# Editing a nanobody against a bacterial nucleotidyltransferase

The starting design is a nanobody that the model cannot place with confidence anywhere on its target, a bacterial nucleotidyltransferase. All structures and outcomes here come from computation, not experiment.

Target sequence: MTQGLRRLGAPRPVAVCAGPGGVPATISRARVEAVREEWVVEDRWWTGEPVRRRYFELVLADGRDVVVFRELEERRWYEQRG

Starting nanobody: DVQLVESGGGLVNPGGSLRLSCAASGRTFSIRWMGWFRQAPGKEREFVVAISRRGRIEDAVSLEGRFTISRDNAKNTVYLQINSLRPEDTAVYYCASISRRRLISLSDESYYDYWGQGTLVTVSS

Modelled complex:
Amino acid sequence: MTQGLRRLGAPRPVAVCAGPGGVPATISRARVEAVREEWVVEDRWWTGEPVRRRYFELVLADGRDVVVFRELEERRWYEQRG
Amino acid sequence: DVQLVESGGGLVNPGGSLRLSCAASGRTFSIRWMGWFRQAPGKEREFVVAISRRGRIEDAVSLEGRFTISRDNAKNTVYLQINSLRPEDTAVYYCASISRRRLISLSDESYYDYWGQGTLVTVSS
Repeated sequence: MTQGLRRLGAPRPVAVCAGPGGVPATISRARVEAVREEWVVEDRWWTGEPVRRRYFELVLADGRDVVVFRELEERRWYEQRG
Repeated sequence: DVQLVESGGGLVNPGGSLRLSCAASGRTFSIRWMGWFRQAPGKEREFVVAISRRGRIEDAVSLEGRFTISRDNAKNTVYLQINSLRPEDTAVYYCASISRRRLISLSDESYYDYWGQGTLVTVSS
């Protein structure tokens, strides 16, 4: 049974070391064991400030599943709190 | 091949709610994402929301959380719950799925491999 929090926690900055193609190799010193999914979100229709994010759903070597994204305009990485 | 069939469209009053369904058949095990687009009269088709096989949800920020996607794995069906309906929500709603591409943009319809026929939602003014 899950109680959804409607006001999601804001994404938090996270240190990512990316390998070839910009794919994460480590997240805060944890090695990435697998990439489950990768997708881009673009939302620019209704604002003057487009949002462009490249998301990765990752399995870390310590068994955690995490979602991180790179804000493409700012070139910064964030972990999405879920 | 994957076949998608939408249902649940109709006429509703402003402020009302509607639930759309999209039933998938065929090679459903290959589906990575299922999502909804809509096309209002005279406008380009636009992204609404998508859900991944593992339950990850991405929605269009402009829709203010009024659109909720869910899935029933036993029926290979996704649902779009539309709340607080407004006349601007009048559109043909399309179900679409992604099976093939590794890097994808969820809001770009060109990445979606399979499409349903659409279901019309009309919100009276």

Residues are numbered sequentially along each chain, not by an antibody scheme. Each trial edits the best design so far, called the reference.

Trial 1. What's the binding verdict on p.Trp33Asn with p.Arg54Lys? Prediction: unfavorable, with weaker binding. The edits swap a large CDR1 aromatic for a small polar side chain and shorten a positive one in CDR2. Neither design has a reliable pose, so contacts cannot explain the drop. The starting design remains the reference.

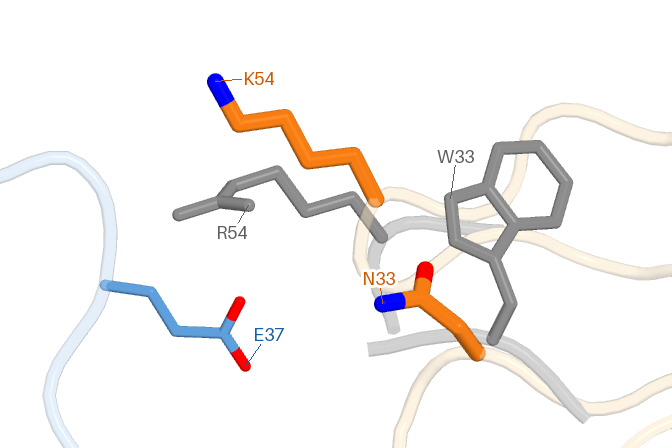
Edits p.Trp33Asn and p.Arg54Lys near target Glu37, with the old binder laid onto the new pose, old side chains gray, new ones orange and target residues blue. Dashes in these pictures mark polar contacts in a single prediction; a bond that most other predictions lack is treated as absent in the text.

Trial 2. Is this binder improved by p.Ile104Pro? Prediction: it appears so. A defined pose emerges, with Pro104 in CDR3 resting against target Trp39 and forming a backbone-to-backbone hydrogen bond with target Val40. Proline restricts the backbone, which may hold the loop in a shape suited to this target strand. The edit is kept.

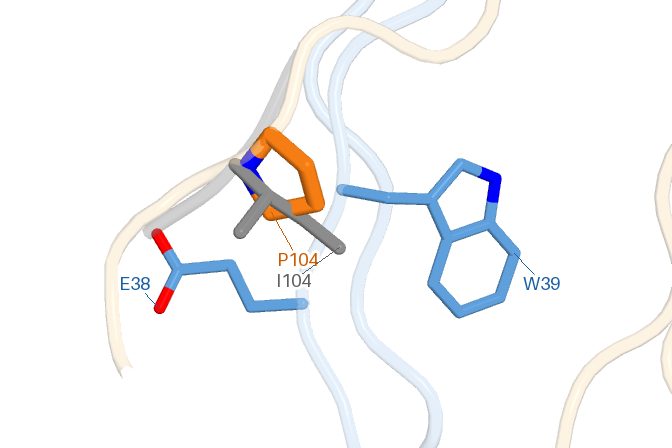
Edit p.Ile104Pro with target Glu38 and Trp39.

Trial 3. Would the variant with p.Arg54Leu and p.Ile57Tyr hurt the binder's grip? Prediction: yes, it would weaken binding greatly. In the reference, binder Arg54 forms a salt bridge with target Glu57, lies against target Arg36 and hydrogen-bonds to its backbone. Binder Ile57 has no consistent contact. With both CDR2 edits, the pose becomes uncertain. Leucine cannot replace those polar bonds, but the bulky tyrosine could also be responsible. Both are dropped.

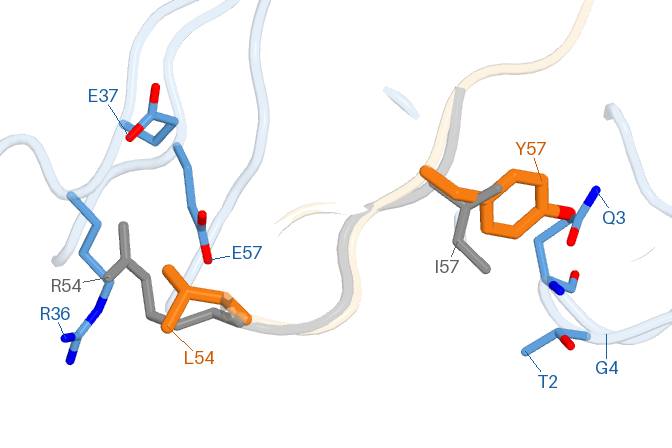
Edits p.Arg54Leu and p.Ile57Tyr laid onto the earlier design's pose, with target Arg36, Glu37 and Glu57.

Trial 4. In the computational model, does p.Arg32Lys tighten or loosen the complex? Prediction: it loosens it sharply. Arg32 in CDR1 forms a salt bridge with target Glu37, and with lysine the model no longer settles on a pose. The charge is unchanged, so arginine's longer reach or forked hydrogen-bonding tip probably matters. Arg32 stays.

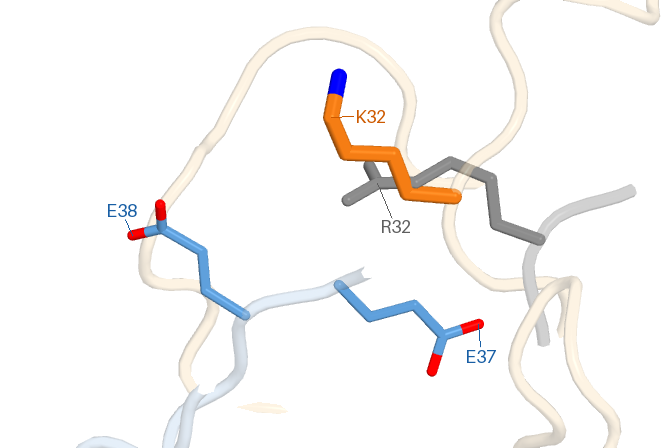
Edit p.Arg32Lys with target Glu37 and Glu38.

Trial 5. What's the binding verdict on p.Glu58Ala with p.Leu103Arg? Prediction: favorable, with stronger binding. Glu58 in CDR2 hydrogen-bonds to target Trp39 and presses on it and Val41, whereas alanine only grazes them. Leu103 in CDR3 touches target Glu38, Trp39, Val40 and Arg54, while arginine keeps just Glu38. The pose shifts, adding hydrogen bonds from binder Ile57 to target Gln80 and binder Ser62 to target Asp43. A more positive binder plausibly suits this acidic strand, though neither edit can be credited alone. Both are kept.

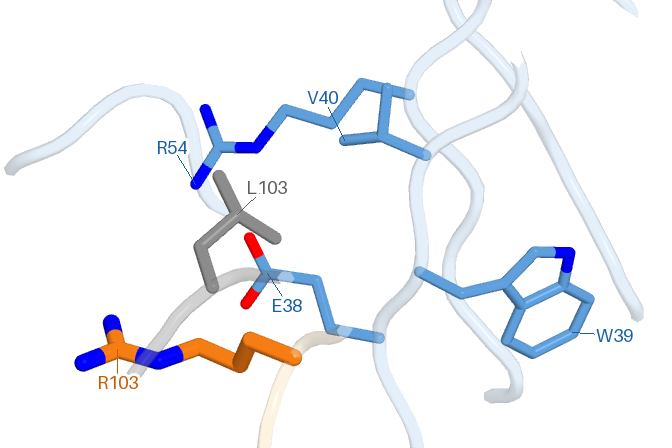
Edit p.Leu103Arg with target Glu38, Trp39, Val40 and Arg54.

Trial 6. Is this binder improved by p.Ser105Val with p.Ser107Arg? Prediction: it appears so. Both CDR3 serines hydrogen-bond to target Glu42, Ser107 to its backbone. Val105 instead nestles against target Val40, which Ser105 also touches, and Glu42. Arg107 lies against target Glu42 and Trp45 and forms a salt bridge with the glutamate. The pose moves and the Gln80 bond goes, but the added nonpolar contact and charge pairing seem to outweigh the losses. Both enter the reference.

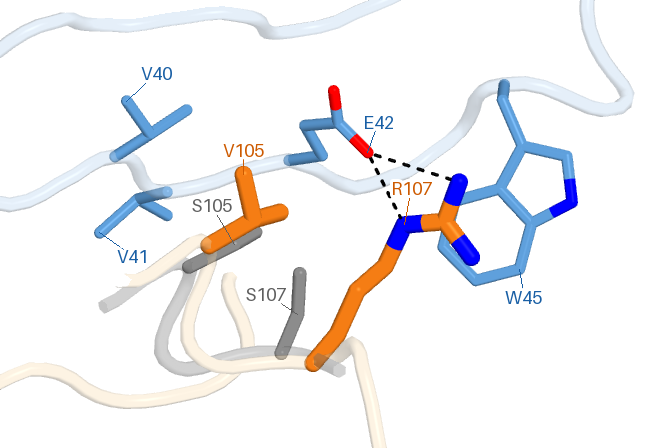
Edits p.Ser105Val and p.Ser107Arg with target Val40, Glu42 and Trp45.

Trial 7. Would the p.Arg56Phe variant hurt the binder's grip? Prediction: no, binding should hold about steady. Arg56 in CDR2 leans on target Trp39, Glu57 and Val67, with a salt bridge to Glu57. Phenylalanine loses the bridge but keeps Trp39 and Val67 and adds target Tyr55 and Gln80. In the shifted pose, binder Arg54 gains a salt bridge to target Asp65, while Ser62 lets go of Asp43. The gains and losses seem to cancel, and the reference stands.

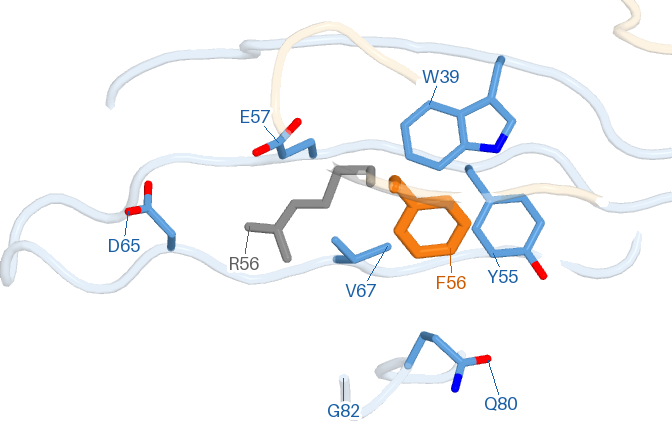
Edit p.Arg56Phe with target Trp39, Tyr55, Glu57, Val67 and Gln80.

Trial 8. In the model, does p.Pro104Phe tighten or loosen the complex? Prediction: it loosens it. Phenylalanine keeps proline's contacts with target Trp39 and Val40, and both it and binder Arg102 gain backbone bonds to target Glu38. However, binder Trp33 stops packing against target Glu37, and binder Val105 against Glu42. The larger, less constrained residue may unsettle its neighbors. Pro104 stays.

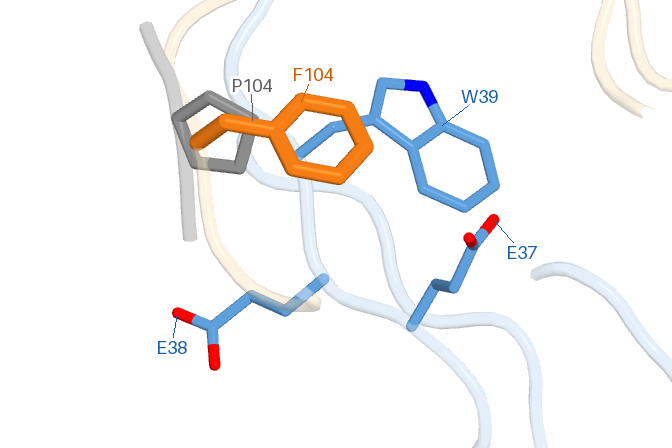
Edit p.Pro104Phe with target Glu37, Glu38 and Trp39.

Trial 9. What's the binding verdict on p.Leu106His? Prediction: unfavorable, with weaker binding. At this CDR3 position, both residues touch target Trp39 and share a backbone hydrogen bond with Val40, so the contacts leave the result unexplained. Polar histidine may be a poorer partner for the tryptophan ring. Leucine is retained.

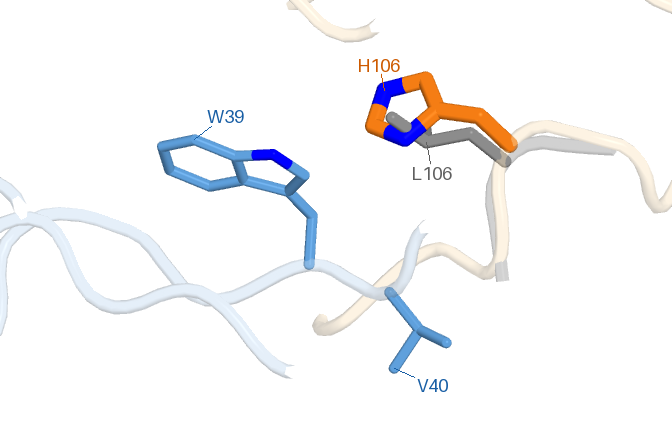
Edit p.Leu106His with target Trp39 and Val40.

Trial 10. Is this binder improved by p.Arg56Gly? Prediction: it appears not; binding worsens. Glycine gives up arginine's salt bridge and all its packing on target Trp39, Glu57 and Val67. The pose shifts and binder Arg54 settles against Glu57, evidently too little compensation. Since phenylalanine is tolerated here, a large side chain seems more important than charge. Arg56 stays.

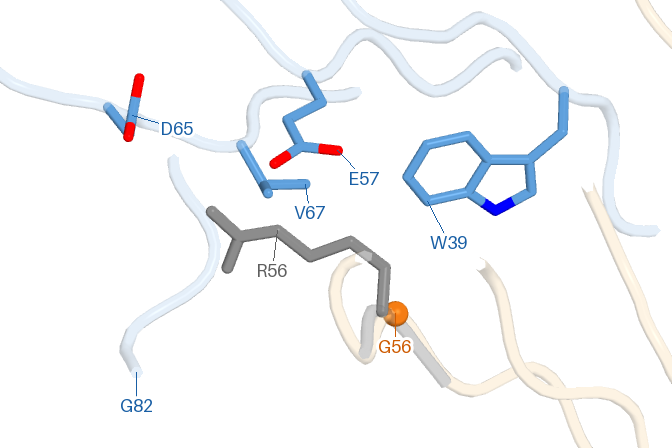
Edit p.Arg56Gly with target Trp39, Glu57 and Val67.

Trial 11. Would the variant with p.Arg56Phe and p.Arg107Thr hurt the binder's grip? Prediction: yes, it would weaken binding. Phe56 touches target Glu57 and Val67 but misses Trp39. Thr107 touches target Glu42 and bonds to its backbone, without arginine's salt bridge or Trp45 contact. Binder Val61 and Ser62 also leave target Asp43. Because p.Arg56Phe alone is about neutral, the threonine is the likelier cause, although the ring sits differently here. Neither is kept.

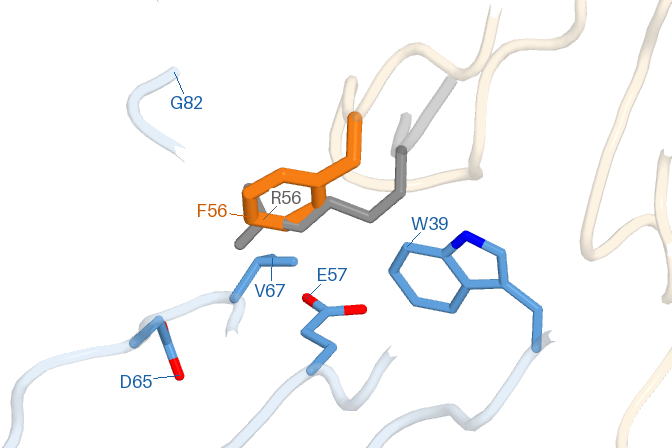
Edit p.Arg56Phe with target Trp39, Glu57, Asp65 and Val67.

Trial 12. In the model, does p.Pro104Gly tighten or loosen the complex? Prediction: it loosens it. The backbone bond with target Val40 survives, but the packing on Trp39 goes, and in the shifted pose binder Ser62 loses its bonds to target Asp43. With both a larger and a smaller residue faring worse, proline's stiffness looks like the useful property. The reference is unchanged.

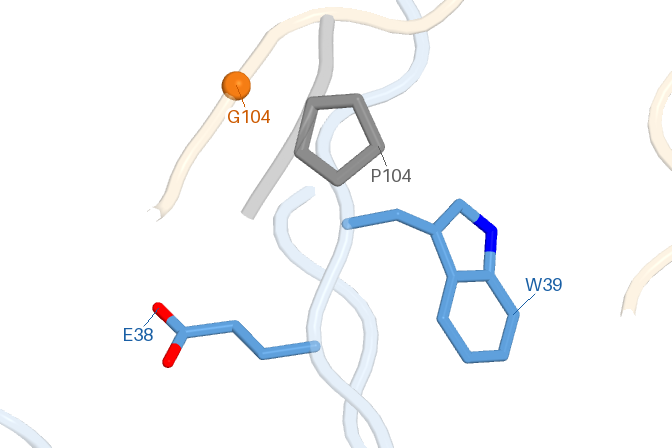
Edit p.Pro104Gly with target Glu38 and Trp39.

Trial 13. What's the binding verdict on p.Pro104Tyr with p.Arg107Ser? Prediction: strongly unfavorable, with much weaker binding. Tyr104 keeps the target Trp39 and Val40 contacts and adds packing and a hydrogen bond at Glu37. Ser107 touches target Val41 and Glu42 and bonds to the latter's backbone, but lacks the salt bridge and Trp45 contact. The pose shifts. Losing the rigid proline and long arginine together probably outweighs the new contacts. Both edits are discarded.

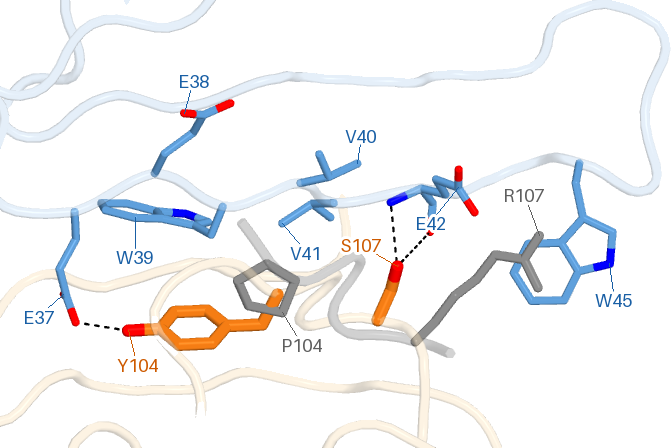
Edits p.Pro104Tyr and p.Arg107Ser with target Glu37, Trp39, Val41, Glu42 and Trp45.

Trial 14. Is this binder improved by p.Arg54Gly with p.Arg107Lys? Prediction: it appears not; binding worsens. Gly54 escapes the like charge of target Arg36, but loses its packing there and the salt bridge to target Glu57. Lys107 still touches target Glu42, without bridging to it or reaching Trp45. Either loss could account for the decline, and both arginines stay.

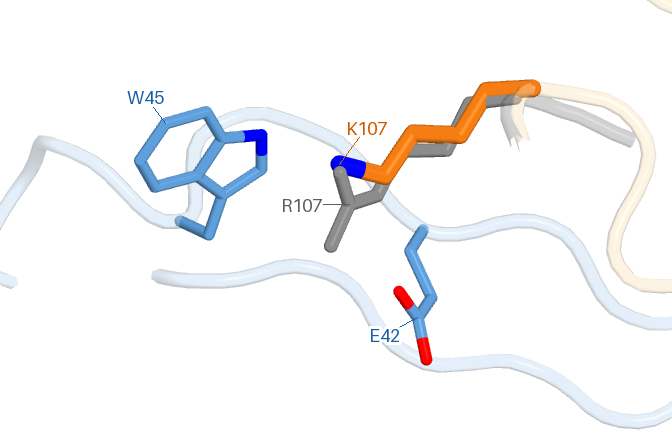
Edit p.Arg107Lys with target Glu42 and Trp45.

Trial 15. Would the p.Ile57Gly variant hurt the binder's grip? Prediction: no, it would improve it. Binder Ile57 has no stable contact, and glycine only brushes target Leu5 and Trp39. The larger changes lie nearby: the pose shifts, binder Ile51 meets target Gly4 and Leu5, and binder Arg53 gains a backbone hydrogen bond to target Gln3, while the Ser62 bonds to Asp43 go. Removing the side chain may give the target's N-terminal segment room against CDR2. This variant becomes the reference.

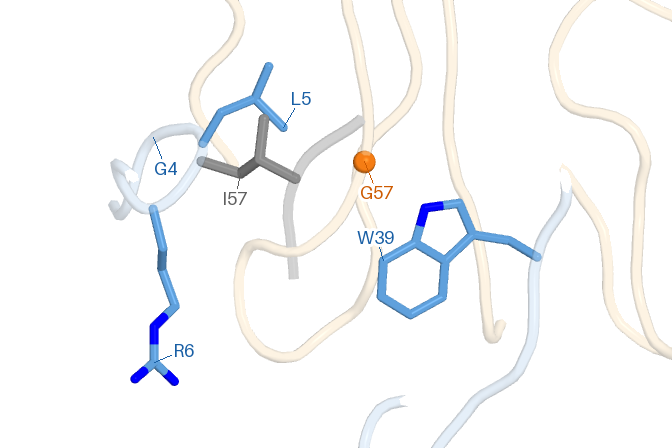
Edit p.Ile57Gly with target Gly4, Leu5, Arg6 and Trp39.

Trial 16. In the model, does p.Ala58Phe with p.Pro104Ile tighten or loosen the complex? Prediction: it loosens it considerably. Phe58 extends alanine's contact with target Val41 to Trp39 and Tyr55, and Ile104 keeps proline's contacts. Binder Arg101 and Arg102 gain contacts around target Val35, but binder Trp33 loses target Glu37 and binder Ile51 loses target Gly4. Crowding at 58, lost rigidity at 104, or both could be responsible. Neither is kept.

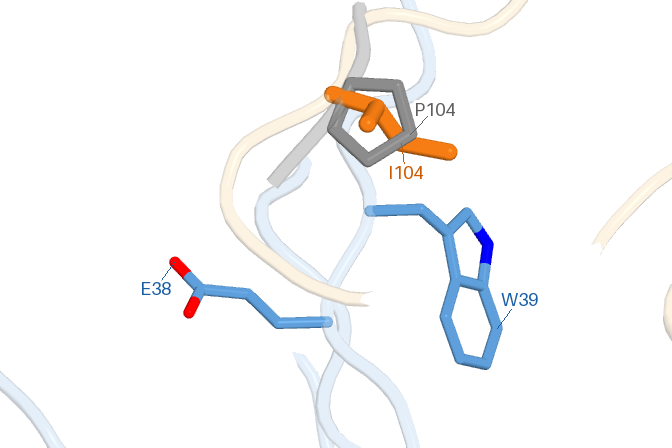
Edit p.Pro104Ile with target Glu38 and Trp39.

The best design overall comes from trial 15 and carries p.Ile57Gly, p.Glu58Ala, p.Leu103Arg, p.Pro104, p.Ser105Val and p.Ser107Arg, the proline coming from p.Ile104Pro. It has a confidently modelled interface and is predicted to bind far better than the start.

Final nanobody: DVQLVESGGGLVNPGGSLRLSCAASGRTFSIRWMGWFRQAPGKEREFVVAISRRGRGADAVSLEGRFTISRDNAKNTVYLQINSLRPEDTAVYYCASISRRRRPVLRDESYYDYWGQGTLVTVSS

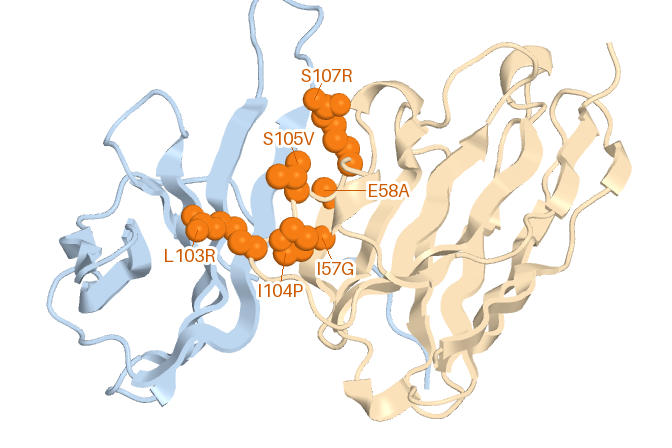
The final complex, with the target pale blue, the binder pale orange and side chains that differ from the start as orange spheres.

For this target, the predictions favor a CDR3 that pairs with the strand around target Trp39 and Val40. Binder Pro104 and Leu106 each pack on Trp39 and bond to the Val40 backbone, while Val105 covers the Val40 side chain. The preference is for rigid proline at 104 and nonpolar side chains at 105 and 106.

Around that core, the predictions favor arginines facing glutamates: binder Arg32 with target Glu37, Arg103 with Glu38, Arg107 with Glu42, and Arg54 and Arg56 with Glu57. Only 32 and 56 are tested singly, and 56 also accepts a large aromatic. Binder Trp33 adds contact with target Glu37 and Trp39. Small residues suit binder positions 57 and 58, with glycine at 57 apparently letting the target's N-terminal segment rest against CDR2 and the neighboring framework.

The modelled results argue against replacing Pro104, putting lysine at 32 or histidine at 106, stripping the side chain from 56 and, less certainly, shortening 54 or 107 or adding bulk at 57 or 58.